The starting design was a 63-residue minibinder whose two helices lay against a 2OG-Fe(II) oxygenase superfamily protein from Bacteroidota.

Target sequence: MDLGLSCEAAYYPDFISKEESTAIFKHLIQNFDLTNRSVKLANGVSHPVNFGKVMFMDQNLFDENKLPSHIWGNIAVWSKEMQAVKEKIELFTGHQFQVCVCIYYPDGNSGVDFHSDFVAFGNTSYIPSLSLGEAREFVLRNKMDGQKTSIELGDGSLVIMGYNCQELYEHALPENPKYKNARINLTFRKFGA

Starting binder: MTGKEMIKEFDENSKFYESLYDELDKRYKNTDDEELREILEEQMEEVLERAAKLYVDFTKFFH

Co-folded model of the target and the binder:
């Protein structure tokens, strides 16, 4: 469903089934360090933060240390389950992705203020995001006039921020204590050009 | 600011906070003065909070 913005943006509720979403959520929690929400200094001392994070990537990127962990945090090669999710999104969109930024929000006291995604390691022209767990408010703000568009990103839904979205809009996941349960966001990114 | 510049700035500032923490920890371990130990503990916690904020601010561009 087109979101009717000044950029390419679309929302697909029920992109995966609840059963698939639950299975992926459990897989991620059980096999990756998402609930240890901390930043760790080189000396091993850590400090809490309000979200968990893992970077999934292609084997060659991992082997060549293209996204070093001292910059990007926890890194991993695609698991079987994450590879299947990536392939489903690639088939649906016709795009190829080499990286997934996995963010764990424990409840509504965790979120992110308005921003646009940076190129850093790859272009930002086409960014699909898969939501797992509790539905959360997601807000897109037009950089020119400040007009806001709000959508609830449901369990198993896909939001696509396509061409011109990062140039013309900022996005946020506002904190709100009404949200009591966890959400995982899977943002698929291109590496390179 | 480019993504490359942001990564460099994060890396440099992160290393600065790690170095500062290590110096405070060294002083902490080398004193028996309980009053000084309390001050150093507070300073070490503040450095960790700043390092955590740096990480949070950097990471938001990939949420």
């Amino acid at each position: 469903m087109d979101l009717g913005l000044s950029c390419e943006a679309a929302y697909y509720p029920d992109f995966i089934s609840k059963e698939e979403s639950t299975a992926i959520f459990k897989h991620l929690i059980q096999n990756f360090d998402l609930t240890n929400r901390s930043v760790k200094l080189a000396n091993g001392v850590s400090h809490p933060v309000n979200f968990g994070k893992v970077m999934f990537m292609d084997q060659n990127l991992f082997d060549e240390n293209k996204l070093p962990s001292h910059i990007w945090g926890n890194i991993a090669v695609w698991s079987k389950e994450m590879q299947a999710v990536k392939e489903k999104i690639e088939l649906f969109t016709g795009h190829q992705f080499q990286v997934c930024v996995c963010i764990y929000y424990p409840d509504g006291n965790s979120g992110v203020d308005f921003h646009s995604d940076f190129v850093a390691f790859g272009n930002t022209s086409y960014i699909p995001s898969l939501s797992l767990g509790e539905a959360r408010e997601f807000v897109l703000r037009n950089k020119m006039d400040g007009q806001k568009t709000s959508i609830e990103l449901g369990d198993g839904s896909l939001v696509i921020m396509g061409y011109n979205c990062q140039e013309l809009y900022e996005h946020a996941l506002p904190e709100n204590p009404k949200y009591k349960n966890a959400r995982i966001n899977l943002t698929f990114r291109k590496f390179g050009a | 600011m480019t993504g490359k510049e942001m990564i460099k700035e994060f890396d440099e500032n992160s290393k600065f906070y790690e170095s500062l923490y290590d110096e405070l920890d060294k002083r902490y371990k080398n004193t028996d003065d309980e009053e000084l130990r309390e001050i150093l503990e507070e300073q070490m916690e503040e450095v960790l909070e700043r390092a955590a904020k740096l990480y949070v601010d950097f990471t938001k561009f990939f949420h």

The first helix touched the target's Phe118, Ile71 and Trp72, and the stretch from Leu41 to Val45. The second ran past target His47 and Phe51, bringing the binder's tail up to Ile103, Tyr105 and Val112. Every structure and outcome here came from computation, and nothing was measured in an assay.

## Candidate 1: Phe10Tyr

Owing to Phe10Tyr, the complex was predicted to strengthen, making this the running best. Both rings rested on target Ile71 from the first helix, and the added hydroxyl found no evident partner. Binder Lys60 gained contact with target His115, but the local contacts did not explain the improvement.

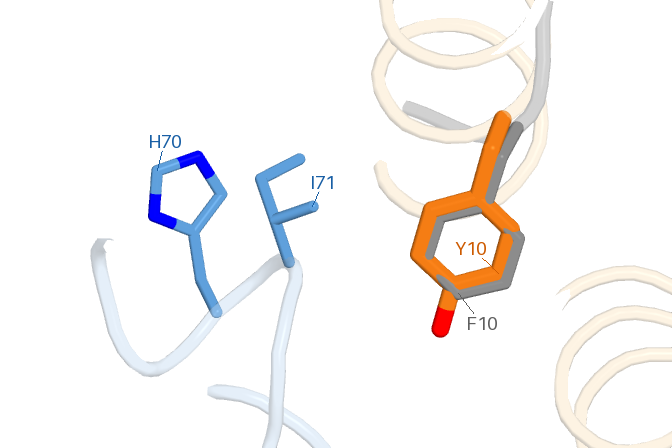
Phe10Tyr beside target His70 and Ile71, with the old side chain gray, the new one orange and target residues blue. The close-ups each come from a single predicted structure, whose polar contacts are dashed; a bond that most other predictions lack is treated as absent in the text.

## Candidate 2: Phe58Asn

For predicted binding, Phe58Asn was severely detrimental, and Phe58 stayed. Its ring, on the second helix, had leaned against target Ile71 and Trp72, whereas the asparagine variant could not be placed reliably. A small polar amide was probably a poor cover for that hydrophobic patch.

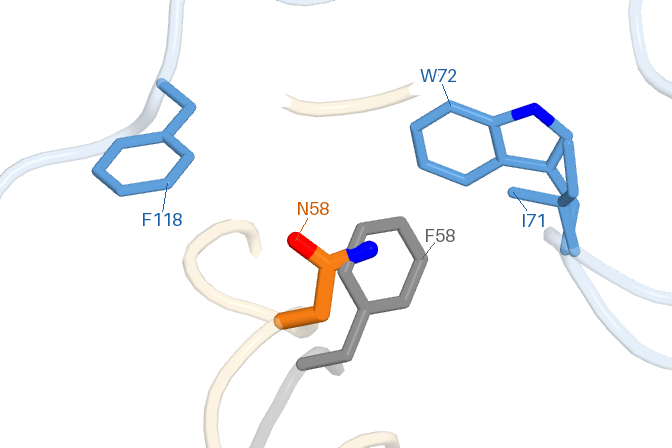
Phe58Asn with target Ile71, Trp72 and Phe118.

## Candidate 3: Phe61Tyr and His63Gln

With Phe61Tyr and His63Gln, the modelled binder appeared to bind more tightly, and both were carried forward. Tyr61 held on to target Phe118 and also reached His115. At the tail, Gln63 gave up target Phe51, preserved the hydrogen bond to Tyr105 and bonded to His171 through its own backbone. Either replacement could have supplied the gain.

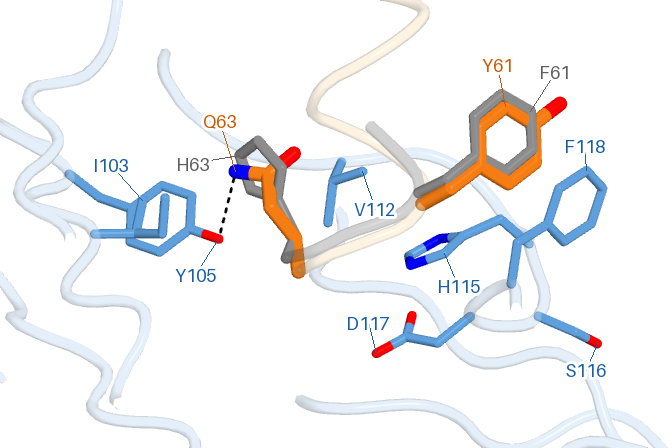
Phe61Tyr and His63Gln among target Ile103, Tyr105, Val112, His115 and Phe118.

## Candidate 4: Met6Arg

Met6Arg in the binder was expected to leave affinity intact, and was not adopted. Both long side chains lay against target Phe118 from the first helix. The backbone hydrogen bond between binder Tyr61 and that residue disappeared at no apparent cost.

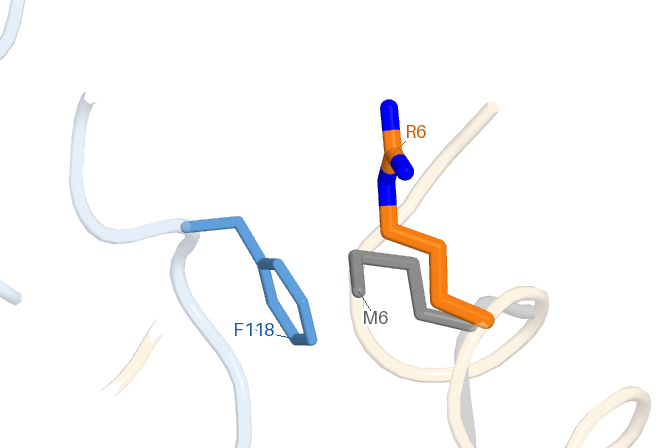
Met6Arg next to target Phe118.

## Candidate 5: Met6Arg and Thr59Asn

Swapping in Met6Arg and Thr59Asn left a stronger predicted binder, the new running best. Arg6 again met target Phe118. On the second helix, Asn59 retained threonine's contacts with target Phe51 and Lys53 while adding a hydrogen bond to the lysine. Since Met6Arg alone had been neutral, Thr59Asn probably brought the benefit.

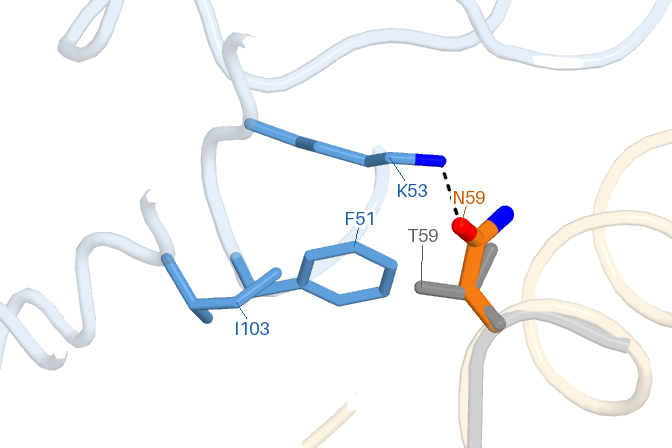
Thr59Asn with target Phe51, Lys53 and Ile103.

## Candidate 6: Glu18Asn and Glu49Gln

The Glu18Asn and Glu49Gln variant was computed to engage the target about as strongly as the running best did, and was set aside. Asn18 lay less closely against target Ala42 but still bonded to its backbone, and Gln49 remained on target His47. Neither negative charge seemed necessary.

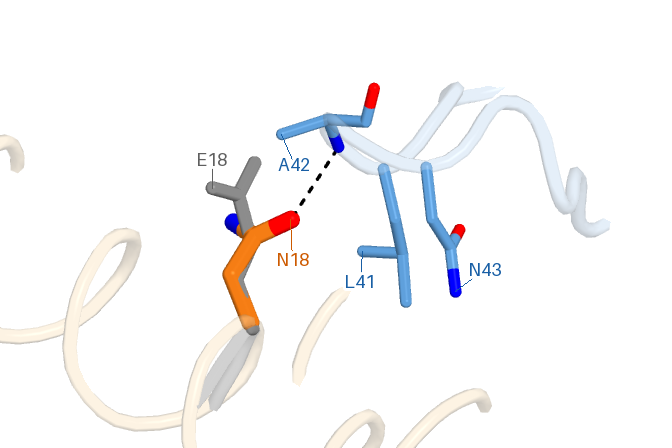
Glu18Asn beside target Leu41, Ala42 and Asn43.

## Candidate 7: Asn59Gln and Gln63Tyr

Owing to Asn59Gln and Gln63Tyr, the modelled complex weakened greatly, so neither was kept. Gln59 preserved the old contacts and added a hydrogen bond to the backbone of target Ile71. Tyr63, however, lost the tail's hold on target Ile103, Tyr105, Val112, His115 and His171, only grazing Asp117 and Arg189. That suggested the ring fitted poorly there, though neither replacement was tried alone.

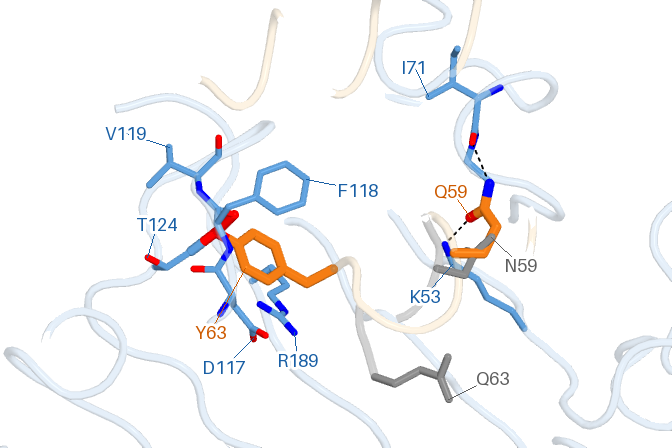
Asn59Gln and Gln63Tyr, with the old binder overlaid on the new pose, near target Lys53, Ile71, Asp117 and Arg189.

## Candidate 8: Arg6Pro and Val56Phe

For computed binding, Arg6Pro with Val56Phe was detrimental, and the pair was dropped. Pro6 still touched target Phe118, but Phe56 reached only Phe51 of the target's Val49 and Phe51 pair. Binder Lys60 also lost its bond to the backbone of target Phe114. Proline may have disturbed the first helix, or phenylalanine may have been too bulky on the second.

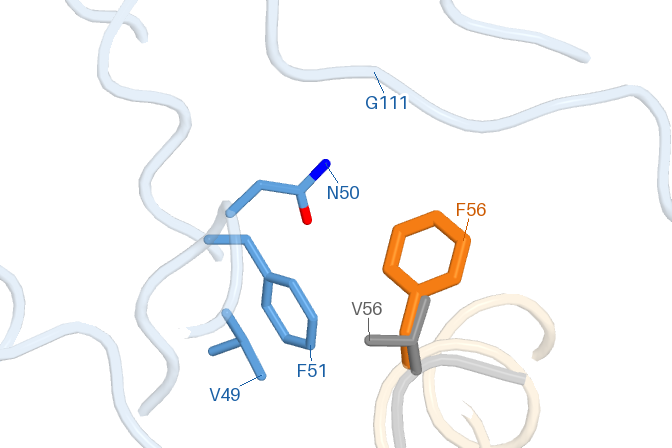
Val56Phe with target Val49, Asn50, Phe51 and Gly111.

## Candidate 9: Leu48Phe and Tyr61Trp

With Leu48Phe and Tyr61Trp, the binder appeared to bind less tightly in the prediction, so the running best stood. Phe48 added target Ser46 to leucine's partners Leu41, Val45 and His47, while Trp61 stayed on target His115 and Phe118. Neighbouring binder Phe62 lost target Phe121, hinting that extra bulk at one or both positions had unsettled the second helix.

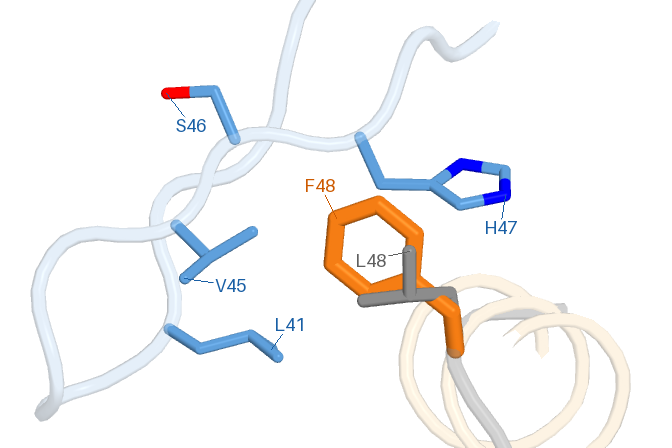
Leu48Phe beside target Leu41, Val45, Ser46 and His47.

## Candidate 10: Arg6Met and Glu18Asp

Arg6Met and Glu18Asp in the binder were expected to leave affinity about unchanged, and were not retained. Methionine took arginine's place on target Phe118. Aspartate, though shorter than glutamate, maintained the contacts with target Leu41 and Ala42, including the hydrogen bond.

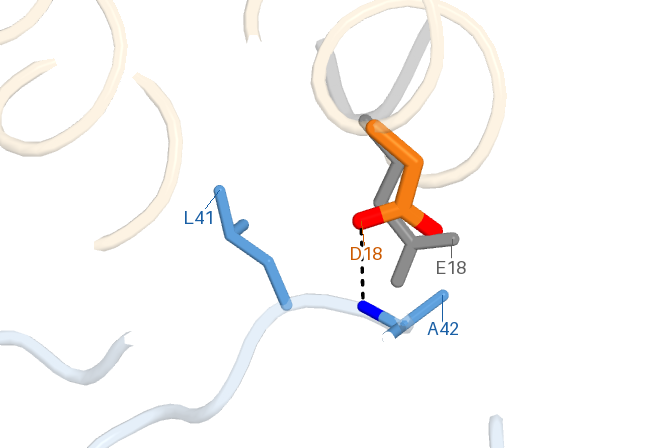
Glu18Asp with target Leu41 and Ala42.

## Candidate 11: Val56Thr

Swapping in Val56Thr left an equally good predicted binder, and Val56 remained. Threonine, branched like valine and similar in size, kept target Phe51 but lost Val49. Losing Val49 was therefore unlikely to be the whole explanation for candidate 8.

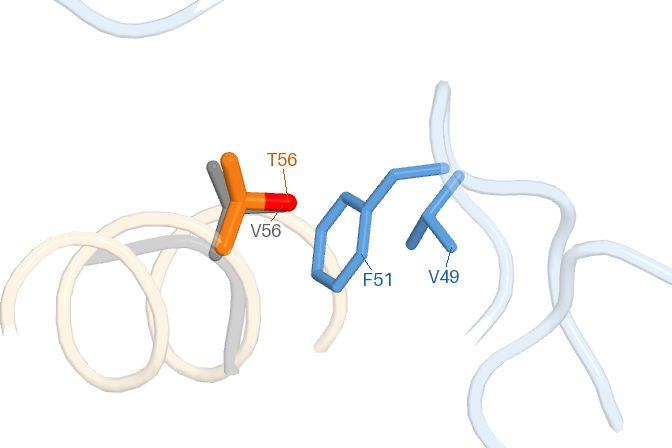
Val56Thr beside target Val49 and Phe51.

## Candidate 12: Lys60Arg

The Lys60Arg variant was predicted to engage the target as strongly as the running best did, so lysine stayed. Near the end of the second helix, arginine retained target Val112 and His115 but lost Asp113 and the bond to Phe114's backbone. Those interactions seemed dispensable, at least with another long, positive side chain in place.

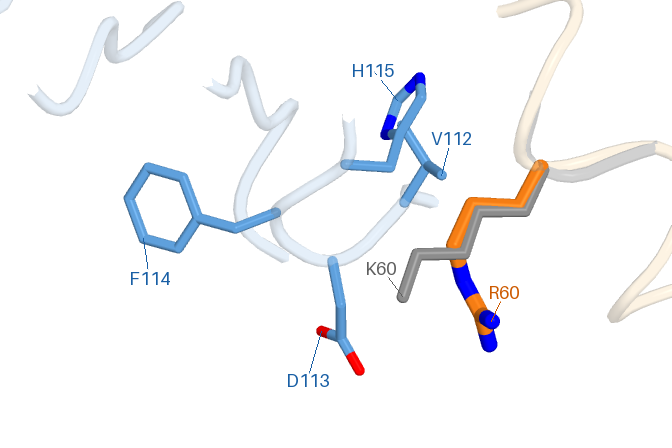
Lys60Arg along target Val112, Asp113, Phe114 and His115.

## Candidate 13: Glu49Ala

After Glu49Ala, the modelled complex held together as before, and the running best was unchanged. Glutamate had rested on target His47, which alanine hardly reached. As in candidate 6, this second-helix side chain seemed to contribute little.

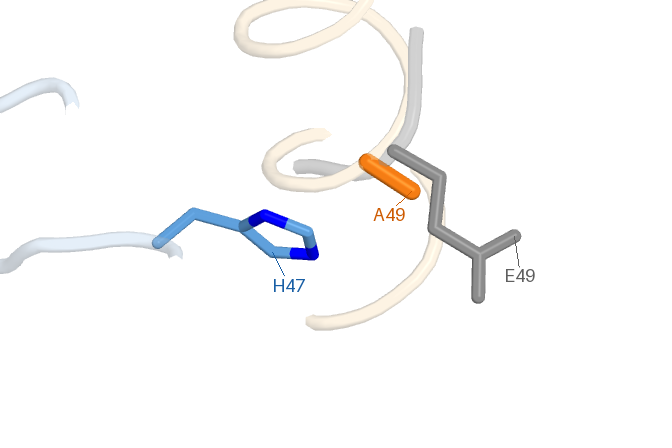
Glu49Ala next to target His47.

## Candidate 14: Ser14Met and Asn59Phe

For predicted binding, Ser14Met with Asn59Phe was beneficial, and both entered the running best. Met14 brushed target Leu41 from the first helix, where serine had had no steady partner. Phe59 gave up the hydrogen bond to target Lys53 but still touched it and Phe51, and now reached Trp72. Binder Phe58 meanwhile exchanged target Ile71 for Phe118. Aromatic packing plausibly outweighed the lost bond, although a contribution from Met14 could not be excluded.

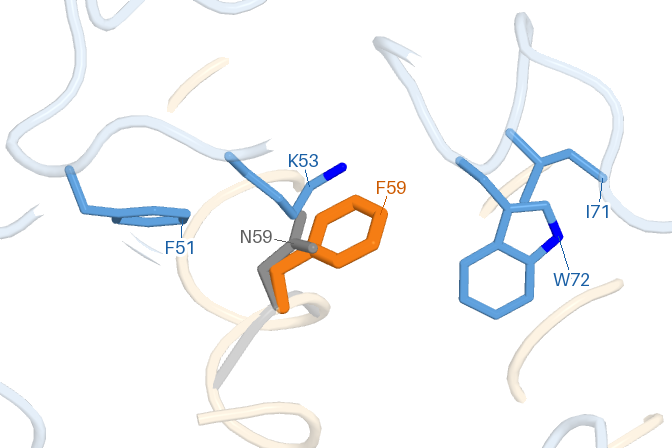
Asn59Phe among target Phe51, Lys53, Ile71 and Trp72.

## Candidate 15: Ile7Val and Glu18Asp

With Ile7Val and Glu18Asp, the modelled binder appeared to bind just as tightly, and neither was adopted. The smaller Val7 covered the same target residues as isoleucine: Ile71, Trp72 and Ala120. Asp18 lost target Leu41 but preserved the bond to Ala42's backbone.

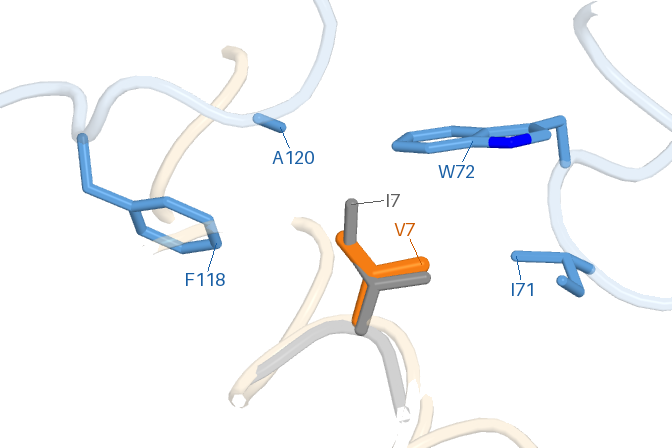
Ile7Val with target Ile71, Trp72, Phe118 and Ala120.

## Candidate 16: Phe59Tyr and Gln63Ala

Phe59Tyr and Gln63Ala in the binder were expected to lower affinity, and were discarded. Tyr59 kept the ring's contacts and added hydrogen bonds to the backbone of target Ile71 and Trp72. Ala63 retained its backbone bonds but lost target Ile103 and Tyr105, while binder Lys60 also shed contacts. Trimming the tail's side chain seemed the likelier cause, but the two effects were not separated.

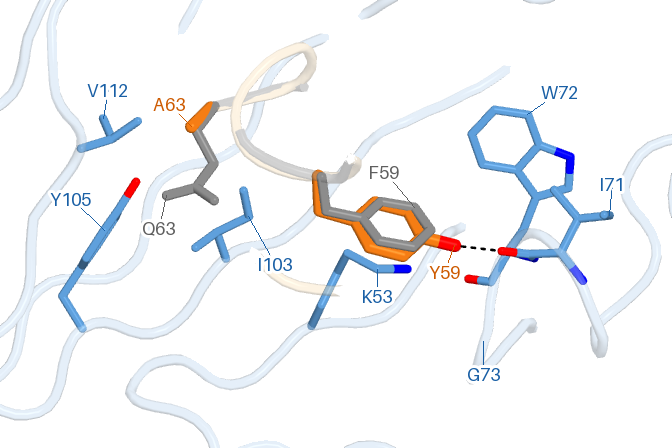
Phe59Tyr and Gln63Ala with target Lys53, Ile71, Trp72, Ile103, Tyr105 and Val112.

## What the predictions favored

The best design overall was candidate 14, carrying Met6Arg, Phe10Tyr, Ser14Met, Thr59Phe, Phe61Tyr and His63Gln. Its predicted binding was far better than the starting design's, and its interface was modelled with confidence.

Final binder: MTGKERIKEYDENMKFYESLYDELDKRYKNTDDEELREILEEQMEEVLERAAKLYVDFFKYFQ

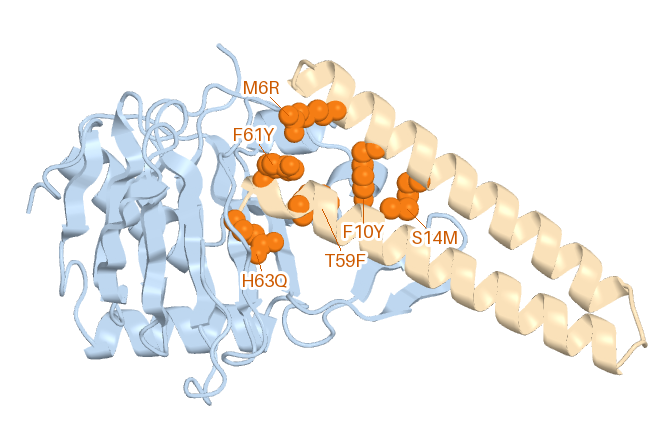
The final complex, with the target pale blue, the binder pale orange and side chains differing from the start as orange spheres.

The predictions favored an aromatic cluster toward the end of the binder's second helix. Phe58 met target Trp72 and Phe118; Phe59 met target Phe51, Lys53 and Trp72; and Tyr61 met target His115 and Phe118. Phe62, never varied, lay among target Trp72, Val101 and Phe121. On the first helix, tyrosine was preferred to phenylalanine at position 10. The best tail ended in glutamine, slender and able to hydrogen-bond to target Tyr105.

Elsewhere the binder had latitude: methionine or arginine at 6, isoleucine or valine at 7, valine or threonine at 56, and lysine or arginine at 60. Position 18 accepted acids or an amide that bonded to the backbone of target Ala42, and 49 tolerated even alanine.

The clearest thing to avoid was a small polar residue at 58. Paired replacements also argued, less certainly, against tyrosine or alanine at 63, proline at 6, and larger aromatics at 48, 56 or 61. Extra hydrogen bonds from position 59 did not rescue candidates whose tail had lost its hold on target Ile103 and Tyr105.